Researcher: The target is protein S100 from Percomorphaceae: MSELQTAMNTLLKVFHSYSGKEGDKFKLNKSELKKLLTTELEIVGKNGNVERLMQDLDLDKDGEVDFQEYVNFVATVTMMMDEFFQRNK
The starting antibody Fv, numbered sequentially along each chain, is: VH: EVQLVESGGGLVQPGGSLRLSCAASEFTISDYAMSWVRQAPGKGLEWVSVILNEYLSFYADSVKGRFTISRDSSKNTLYLQMNSLRAEDTAVYYCARDEGGAGAKYWGQGTLVTVSS VL: DIQMTQPPSPLFASVGDRVTITCRASQSIRDSLAWYQQKPGKAPKLLIYKASNLQSGVPSRFSGSGSETEFTLTISSLQPDDFATYYCQQVYLLPLTFGQGTKVEIK

Folding the sequences together gives this model.
């Protein structure tokens, strides 16, 4: 597989390894999202960070994050990383 | 003037823990990306960690799972929690206000961490 | 990981010399390179970012050039204050990596 195909396969694998443990097997609830974020992105679990992020990502307000919302989040994070690296002022 | 002051370094045994602090003045620490960079005695610079915002932090592989970068806006202070310390973690630790592609413009004086039996 | 290689230390020079320090990346980093100066017992000081942009307050005798994999820091006329160790750093991909440093010493 190419590097890009490997990256896409990893995105799928990571999402599904956390989804479906409780309730909807194709969505991330708050607990599953928290585990994903703290394990895979090492986000410091200070009060409110995960809750704030869940609110920002849950576009349809159903209390869970589907695969589309997860991919949008990853793209947003990657763009923030790129902005940091491309900063020239 | 912008100042960064590290503290909390010292002598610690392997397997021990230590928390470094970096107090910021003349700017709000939560408005900027912040980094830790270390330098073993007589050696070069090694990037350790960066915190970009409230939920996005990255680590060198050599410290991943053992070190945690964080900050407290009420104290205007950056932290590095270091667990499961090893001899190879012995270094002067610098904090820096990191502008990414525009470079790390402001640095603290460094704090020495010695990990030795 | 992207490895950054600098020439062996030390580099011996006299006041007034034109000094060039090279830095090579193990893969293309475009122009995403910073140069730092460090004196004993002091924190690093940013000199150059994005390969060629001079940081505010840095003397104009310092300049940077290069792209992709090969980069150069030039001191046009070495001053006594310029005896120090110089590090390059790639700021292209994680993990961020420094070169091992090039120490400029008096001849």
């Amino acid at each position: 597989m190419s590097e890009l195909q490997t990256a896409m396969n990893t995105l799928l694998k990571v999402f599904h390894s956390y989804s479906g443990k409780e309730g909807d097997k194709f969505k991330l609830n708050k607990s599953e999202l928290k585990k994903l974020l703290t394990t895979e992105l090492e986000i410091v679990g200070k009060n409110g960070n995960v809750e704030r992020l869940m609110q920002d990502l849950d576009l349809d307000k159903d209390g869970e994050v589907d695969f589309q919302e997860y991919v949008n989040f990853v793209a947003t994070v990657t763009m923030m990383m790129d902005e940091f690296f491309q900063r020239n002022k | 003037e912008v100042q960064l002051v590290e503290s909390g370094g010292g002598l610690v045994q392997p397997g021990g823990s230590l928390r470094l602090s970096c107090a910021a003045s003349e700017f709000t620490i939560s408005d900027y990306a912040m980094s830790w960079v270390r330098q073993a005695p007589g050696k070069g610079l090694e990037w350790v960690s960066v915190i970009l915002n409230e939920y996005l932090s990255f680590y060198a592989d050599s410290v991943k799972g053992r070190f945690t970068i964080s900050r407290d806006s009420s104290k205007n202070t950056l932290y590095l929690q270091m667990n499961s310390l090893r001899a190879e973690d012995t270094a002067v630790y610098y904090c820096a206000r990191d502008e990414g592609g525009a470079g790390a413009k402001y640095w603290g004086q460094g704090t020495l961490v010695t990990v030795s039996s | 990981d992207i490895q950054m290689t600098q020439p062996p230390s030390p580099l011996f020079a006299s006041v007034g010399d034109r000094v060039t320090i090279t830095c090579r990346a193990s893969q293309s980093i475009r122009d995403s390179l910073a140069w730092y100066q460090q004196k004993p017992g002091k924190a690093p000081k940013l000199l150059i970012y994005k390969a060629s942009n001079l940081q505010s307050g840095v003397p104009s005798r310092f300049s940077g050039s290069g792209s992709e994999t090969e980069f150069t820091l030039t001191i046009s006329s070495l001053q006594p204050d310029d005896f120090a160790t110089y590090y390059c750093q790639q700021v292209y991909l994680l993990p961020l990596t420094f070169g091992q440093g090039t120490k400029v010493e008096i001849k």

Modeller: All structures and changes in binding here come from computation rather than measurement.

Researcher: The first trial is heavy G100R/G101D/A102S, in CDR-H3. What do the original residues touch, and what happens?

Modeller: Heavy G100 grazes target F84, while heavy G101 and A102 form backbone-to-backbone hydrogen bonds with target F84 and R87, respectively. The alanine also rests against target R87, N88 and K89. The mutant ranks worse, so the start remains the working design. Those bonds disappear, the aspartate only brushes target R87, and the serine has no stable contact. The new arginine sits near target R87, so charge repulsion may compound the lost backbone pairing.

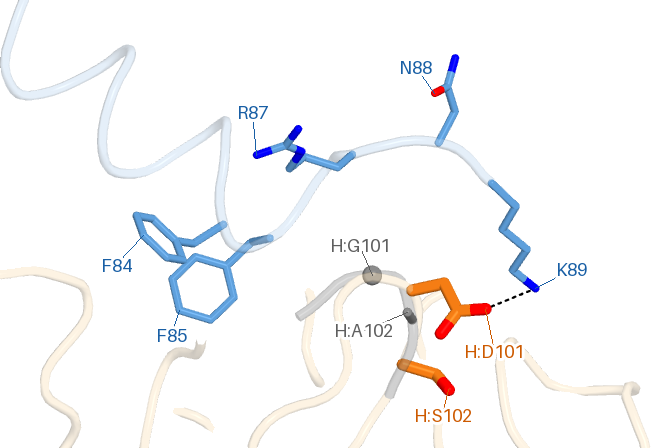
Heavy G101D/A102S with target F84, F85, R87, N88 and K89, showing old side chains in gray, new ones in orange and target residues in blue. Throughout, dashed lines are the polar contacts of just the one model drawn; the text goes by what most predictions agree on, which may be fewer bonds.

Researcher: What about light Y49W, in the framework?

Modeller: The tyrosine just reaches target N88. The predicted effect is neutral, and the mutation is left out. Tryptophan lies more fully against that asparagine, but covering this polar loop residue appears to add little.

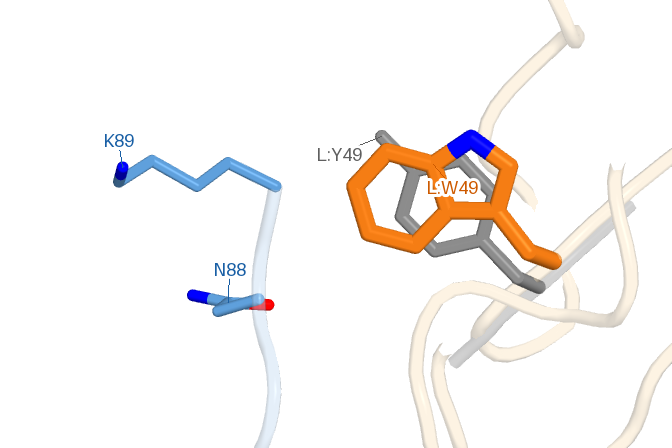
Light Y49W beside target N88 and K89.

Researcher: How does heavy Y59R fare in CDR-H2?

Modeller: The tyrosine leans on E42 in a target loop. The mutant ranks about the same and is not kept. Arginine preserves the contact and adds a salt bridge to the glutamate. The cost of taking water away from the charges may offset their attraction.

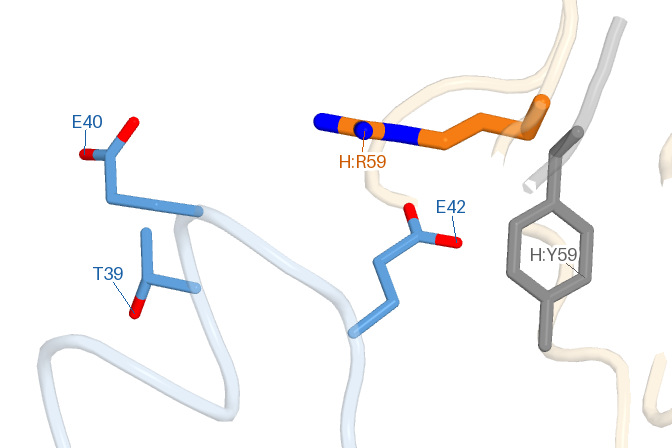
Heavy Y59R with target T39, E40 and E42.

Researcher: And light Y49N/L94F?

Modeller: Light Y49 grazes target N88, and light L94, in CDR-L3, contacts target F85. The predicted effect is positive, and both mutations enter the working design. The asparagine only brushes target K89, but the phenylalanine spans target M81, F84 and F85. A broader ring on this hydrophobic helical patch is the likely explanation, although its contribution is not isolated. Heavy Y55 also gains a hydrogen bond to target D56, but that appears with light Y49W too, without benefit.

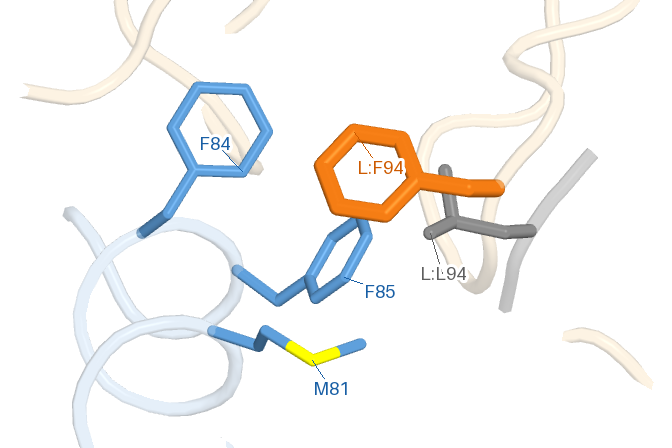
Light L94F with target M81, F84 and F85.

Researcher: What does heavy Y55V do in CDR-H2?

Modeller: Besides bonding to target D56, the tyrosine lies against target R52 and L53. Replacing it is predicted to be harmless but brings no gain, so tyrosine stays. Valine makes only glancing contact with target I43 and L53, which suggests that the tyrosine's interactions contribute little overall.

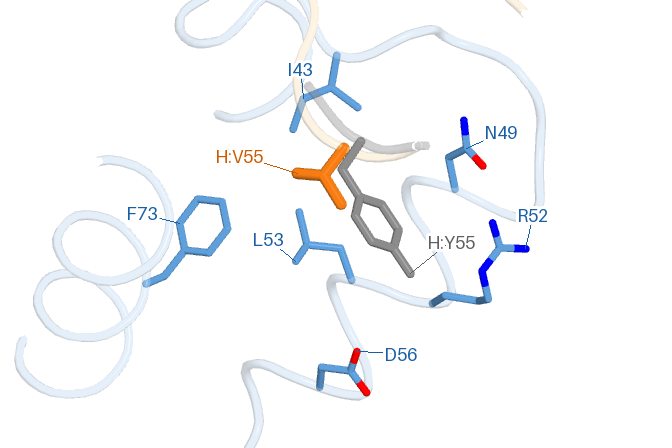
Heavy Y55V among target I43, N49, R52, L53, D56 and F73.

Researcher: What about heavy D31E, in CDR-H1?

Modeller: The aspartate has no consistent contact with the target. The ranking is essentially unchanged, and the mutation is dropped. Glutamate finds no partner either, probably because even the longer side chain falls short.

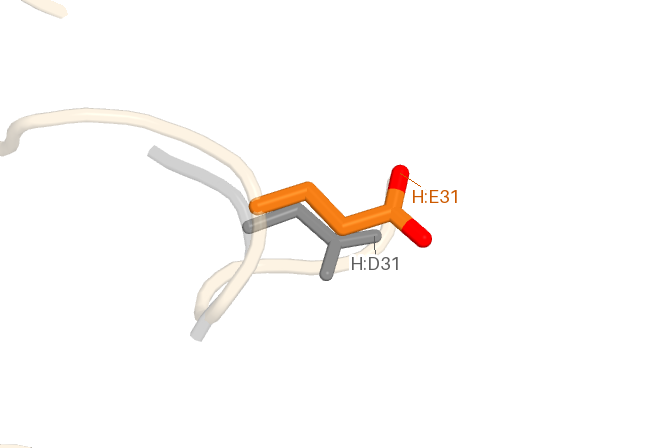
Heavy D31E, with no target residue near enough to draw.

Researcher: The next trial pairs heavy V50F with light N53W. What follows?

Modeller: Heavy V50, in CDR-H2, touches target F84, while light N53, in CDR-L2, has no regular target partner. The pair is predicted to be harmful and is discarded. Phenylalanine still meets target F84, and tryptophan reaches target K89. However, heavy G101 loses its backbone bond, and heavy E99 trades a salt bridge with target R87 for a backbone hydrogen bond to target N88. Added bulk at either site may displace CDR-H3.

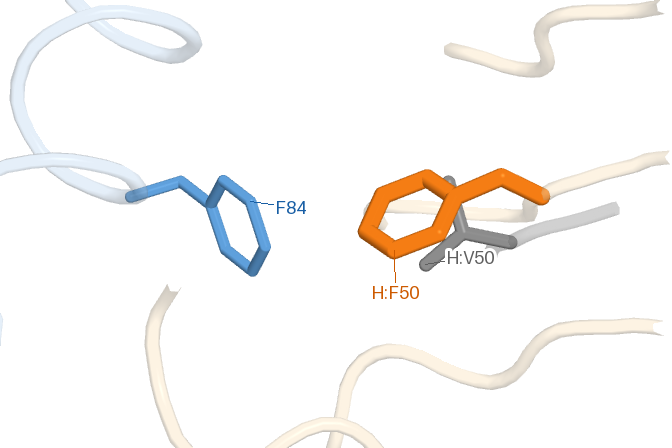
Heavy V50F next to target F84.

Researcher: And heavy V50I with light F94H?

Modeller: The valine contacts target F84, and the phenylalanine covers target M81, F84 and F85. This ranks far worse, leaving the working design as it is. Isoleucine makes no lasting contact, and histidine retains only target F85. The heavy E99 salt bridge and heavy G101 backbone bond go, and heavy E54 approaches the similarly charged target D56. A smaller, more polar ring probably suits the hydrophobic patch poorly, though either mutation could be responsible.

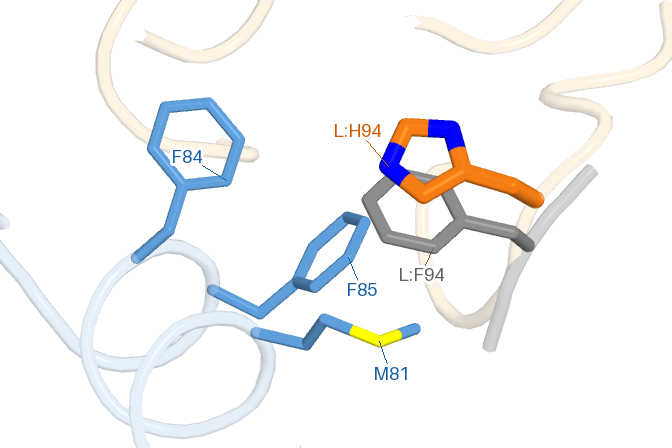
Light F94H with target M81, F84 and F85.

Researcher: What happens with heavy V50A/G100W/K105W?

Modeller: Heavy V50 rests on target F84, heavy G100 skims it, and heavy K105, in CDR-H3, sits near the likewise positive target K89. The predicted effect is strongly negative, and none is retained. Heavy W100 meets target F84, but the other new residues make no stable contact. The binder shifts, bringing heavy T68 onto target V44, separating light F94 from target M81 and breaking the heavy E99 salt bridge. Redistributing bulk around target F84 may cost more than any relief of repulsion.

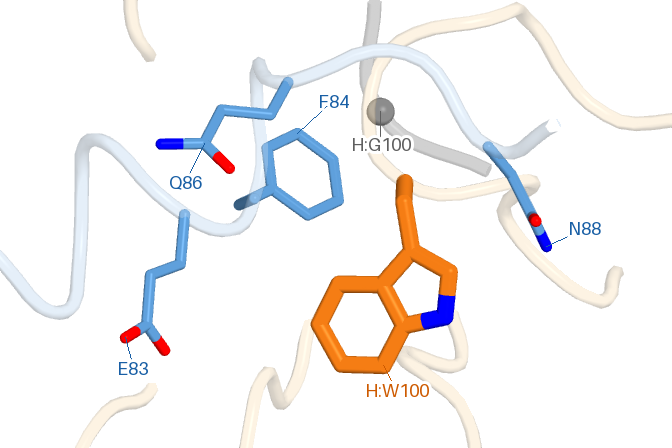
Heavy G100W with target E83, F84, Q86 and N88.

Researcher: How about heavy G101S with light L96F?

Modeller: The glycine pairs with the backbone of target F84, and the CDR-L3 leucine touches target F84 and F85. The combination ranks worse and is set aside. Phenylalanine keeps the leucine's partners, but serine loses the backbone bond and merely grazes target F85 and N88. Heavy V50, heavy E99 and light F94 let go of target F84, R87 and M81, respectively. The loop may need glycine's flexibility, or the ring may crowd its neighbours.

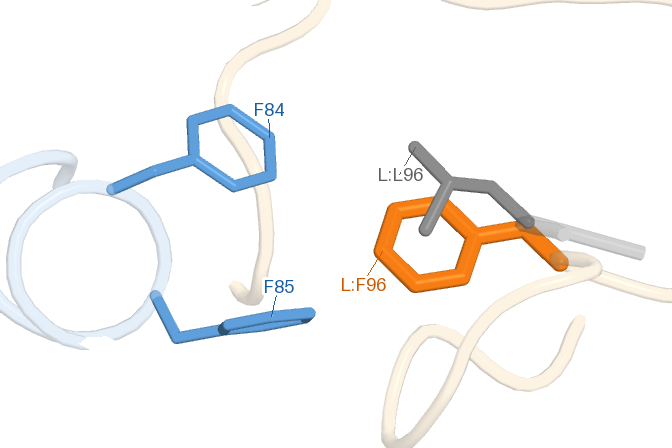
Light L96F beside target F84 and F85.

Researcher: What comes of heavy S57A/Y59R with light V91N?

Modeller: In CDR-H2, heavy S57 brushes target L41 and heavy Y59 leans on target E42. Light V91, in CDR-L3, only skims target F85 at this stage. The set is predicted to be helpful, and all three join the working design. Alanine settles against target E42 and pairs with its backbone, while arginine forms the salt bridge. The asparagine's contact stays marginal. Elsewhere, heavy Y55 gains a backbone-to-backbone bond with target V44, and light K50 bonds to the backbone of target F85. Since heavy Y59R alone is neutral in the earlier trial, the new backbone bonds seem the likelier explanation, though no single mutation can take the credit.

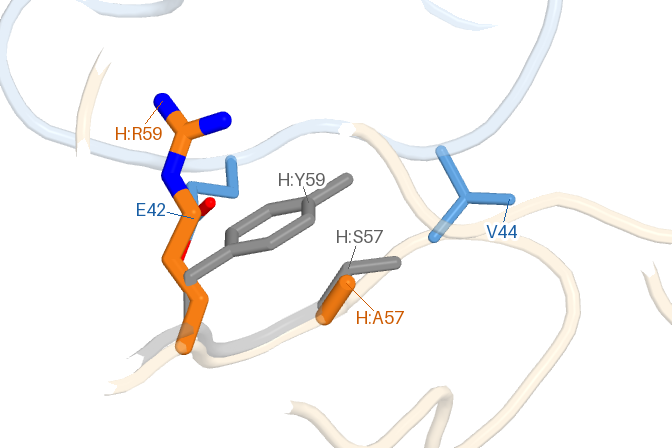
Heavy S57A/Y59R with target E42 and V44.

Researcher: And heavy N53V/G100I?

Modeller: The CDR-H2 asparagine lightly touches target V44 and M80, as the glycine does target F84. The predicted effect is negative, so neither carries forward. Valine and heavy Y55 now sit against target M80, and isoleucine against target F84 and F85. Yet heavy Y55 and A57 lose their backbone bonds, and the tyrosine leaves target R52. Extra hydrophobic contact apparently fails to repay the disrupted pairing.

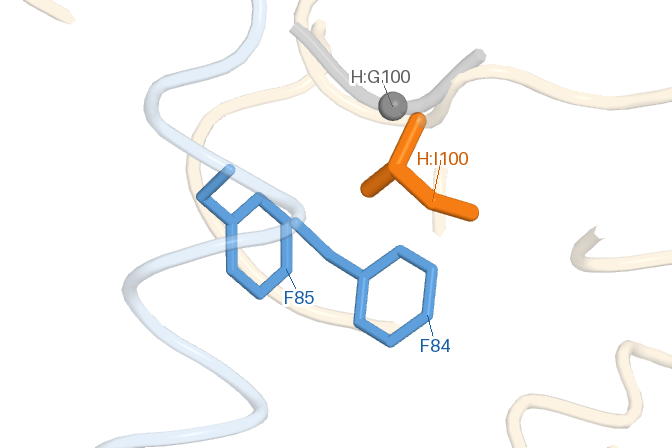
Heavy G100I near target F84 and F85.

Researcher: What does heavy R59F show?

Modeller: Arginine lies along target E42 and forms a salt bridge with it. The swap ranks about level, so arginine remains. Phenylalanine keeps the contact without the charge, again suggesting that the salt bridge matters little.

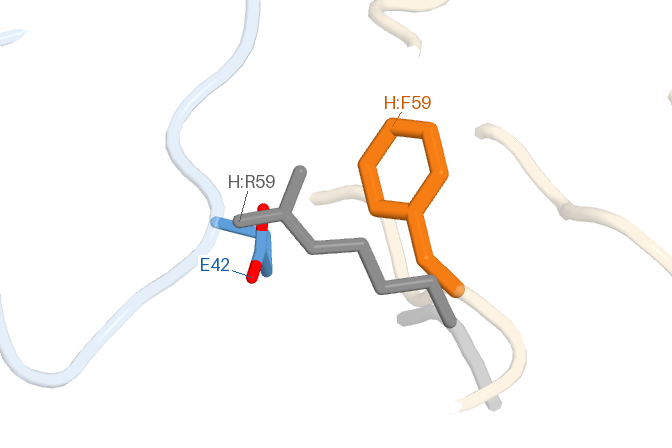
Heavy R59F beside target E42.

Researcher: How does heavy G100W/K105A compare?

Modeller: The glycine and lysine make faint contact with target F84 and K89, respectively. This trial is predicted to be harmful and is not adopted. Tryptophan presses against target F84 and R87, while alanine has no steady partner. Heavy E99 gains a backbone bond to target N88 and light L96 contacts target F84, but heavy A57, G101 and A102 lose their backbone pairing. The large ring plausibly pushes CDR-H3 out of position, though the lysine's removal may contribute.

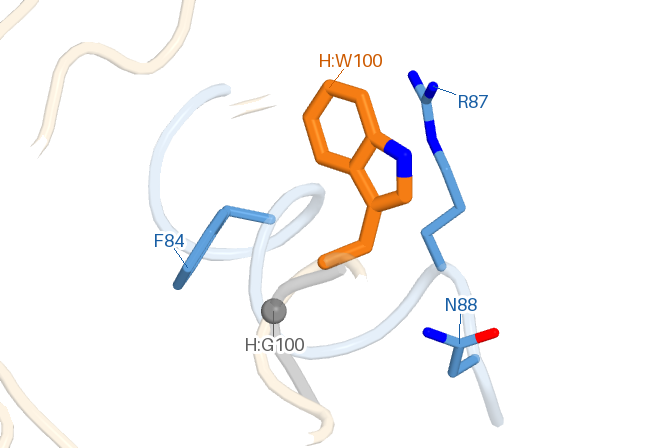
Heavy G100W with target F84, R87 and N88.

Researcher: What about heavy Y55W?

Modeller: The tyrosine now touches target R52 and L53, hydrogen-bonds to that arginine and pairs with the backbone of target V44. The mutant ranks better and becomes the working design. Tryptophan keeps the backbone bond and nestles among target I43, L53, F73 and M80, while heavy A57 gains contact with target V44. The larger ring probably fills a hydrophobic pocket that neither tyrosine nor valine uses fully, which would explain why those two rank alike in the earlier design.

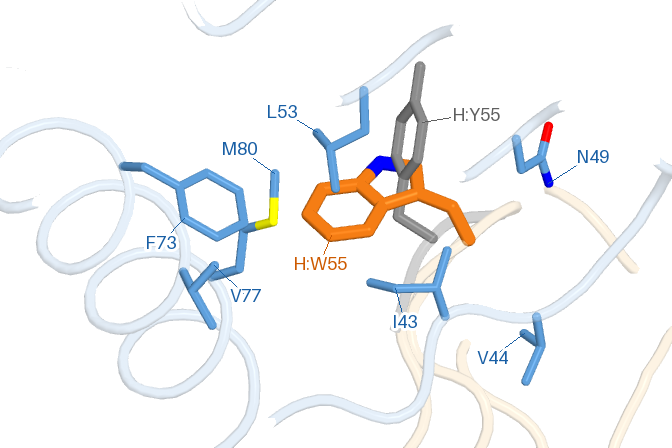
Heavy Y55W among target I43, V44, N49, L53, F73, V77 and M80.

Researcher: Which design is best overall?

Modeller: The one carrying heavy Y55W/S57A/Y59R and light Y49N/V91N/L94F. It ranks far better than the start, and its interface is predicted with confidence: VH: EVQLVESGGGLVQPGGSLRLSCAASEFTISDYAMSWVRQAPGKGLEWVSVILNEWLAFRADSVKGRFTISRDSSKNTLYLQMNSLRAEDTAVYYCARDEGGAGAKYWGQGTLVTVSS VL: DIQMTQPPSPLFASVGDRVTITCRASQSIRDSLAWYQQKPGKAPKLLINKASNLQSGVPSRFSGSGSETEFTLTISSLQPDDFATYYCQQNYLFPLTFGQGTKVEIK

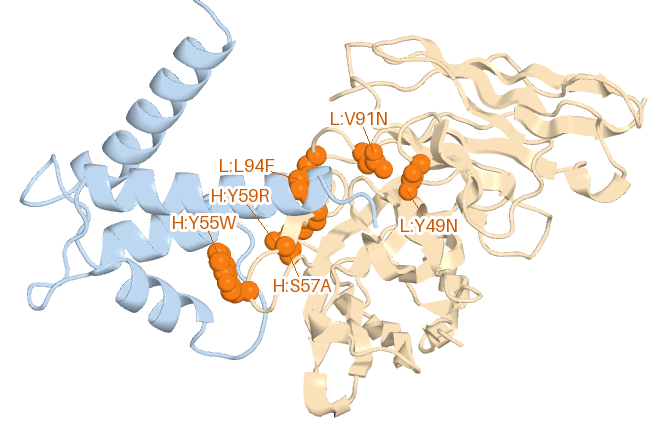
The final complex, with the target in pale blue, the binder in pale orange and side chains that differ from the start as orange spheres.

Researcher: What does this target want from a binder?

Modeller: The predictions favor large aromatic side chains on its hydrophobic surfaces: tryptophan at heavy 55 against target I43, L53, F73 and M80, and probably phenylalanine at light 94 across target M81, F84 and F85. Nonpolar heavy A33, V50, L52, L56 and F58 and light L96 complete the cover from target V77 to F85.

They also favor backbone pairing on either side, with heavy W55 and the small A57 meeting target V44 and E42, and the small heavy G101 and A102 meeting target F84 and R87. Heavy 59 accepts arginine or an aromatic ring.

They disfavor combinations that enlarge heavy G100 or G101, replace heavy V50 or put histidine at light 94, although none of these mutations appears alone. For predicted binding, added contact seems worthwhile only when the backbone pairing survives.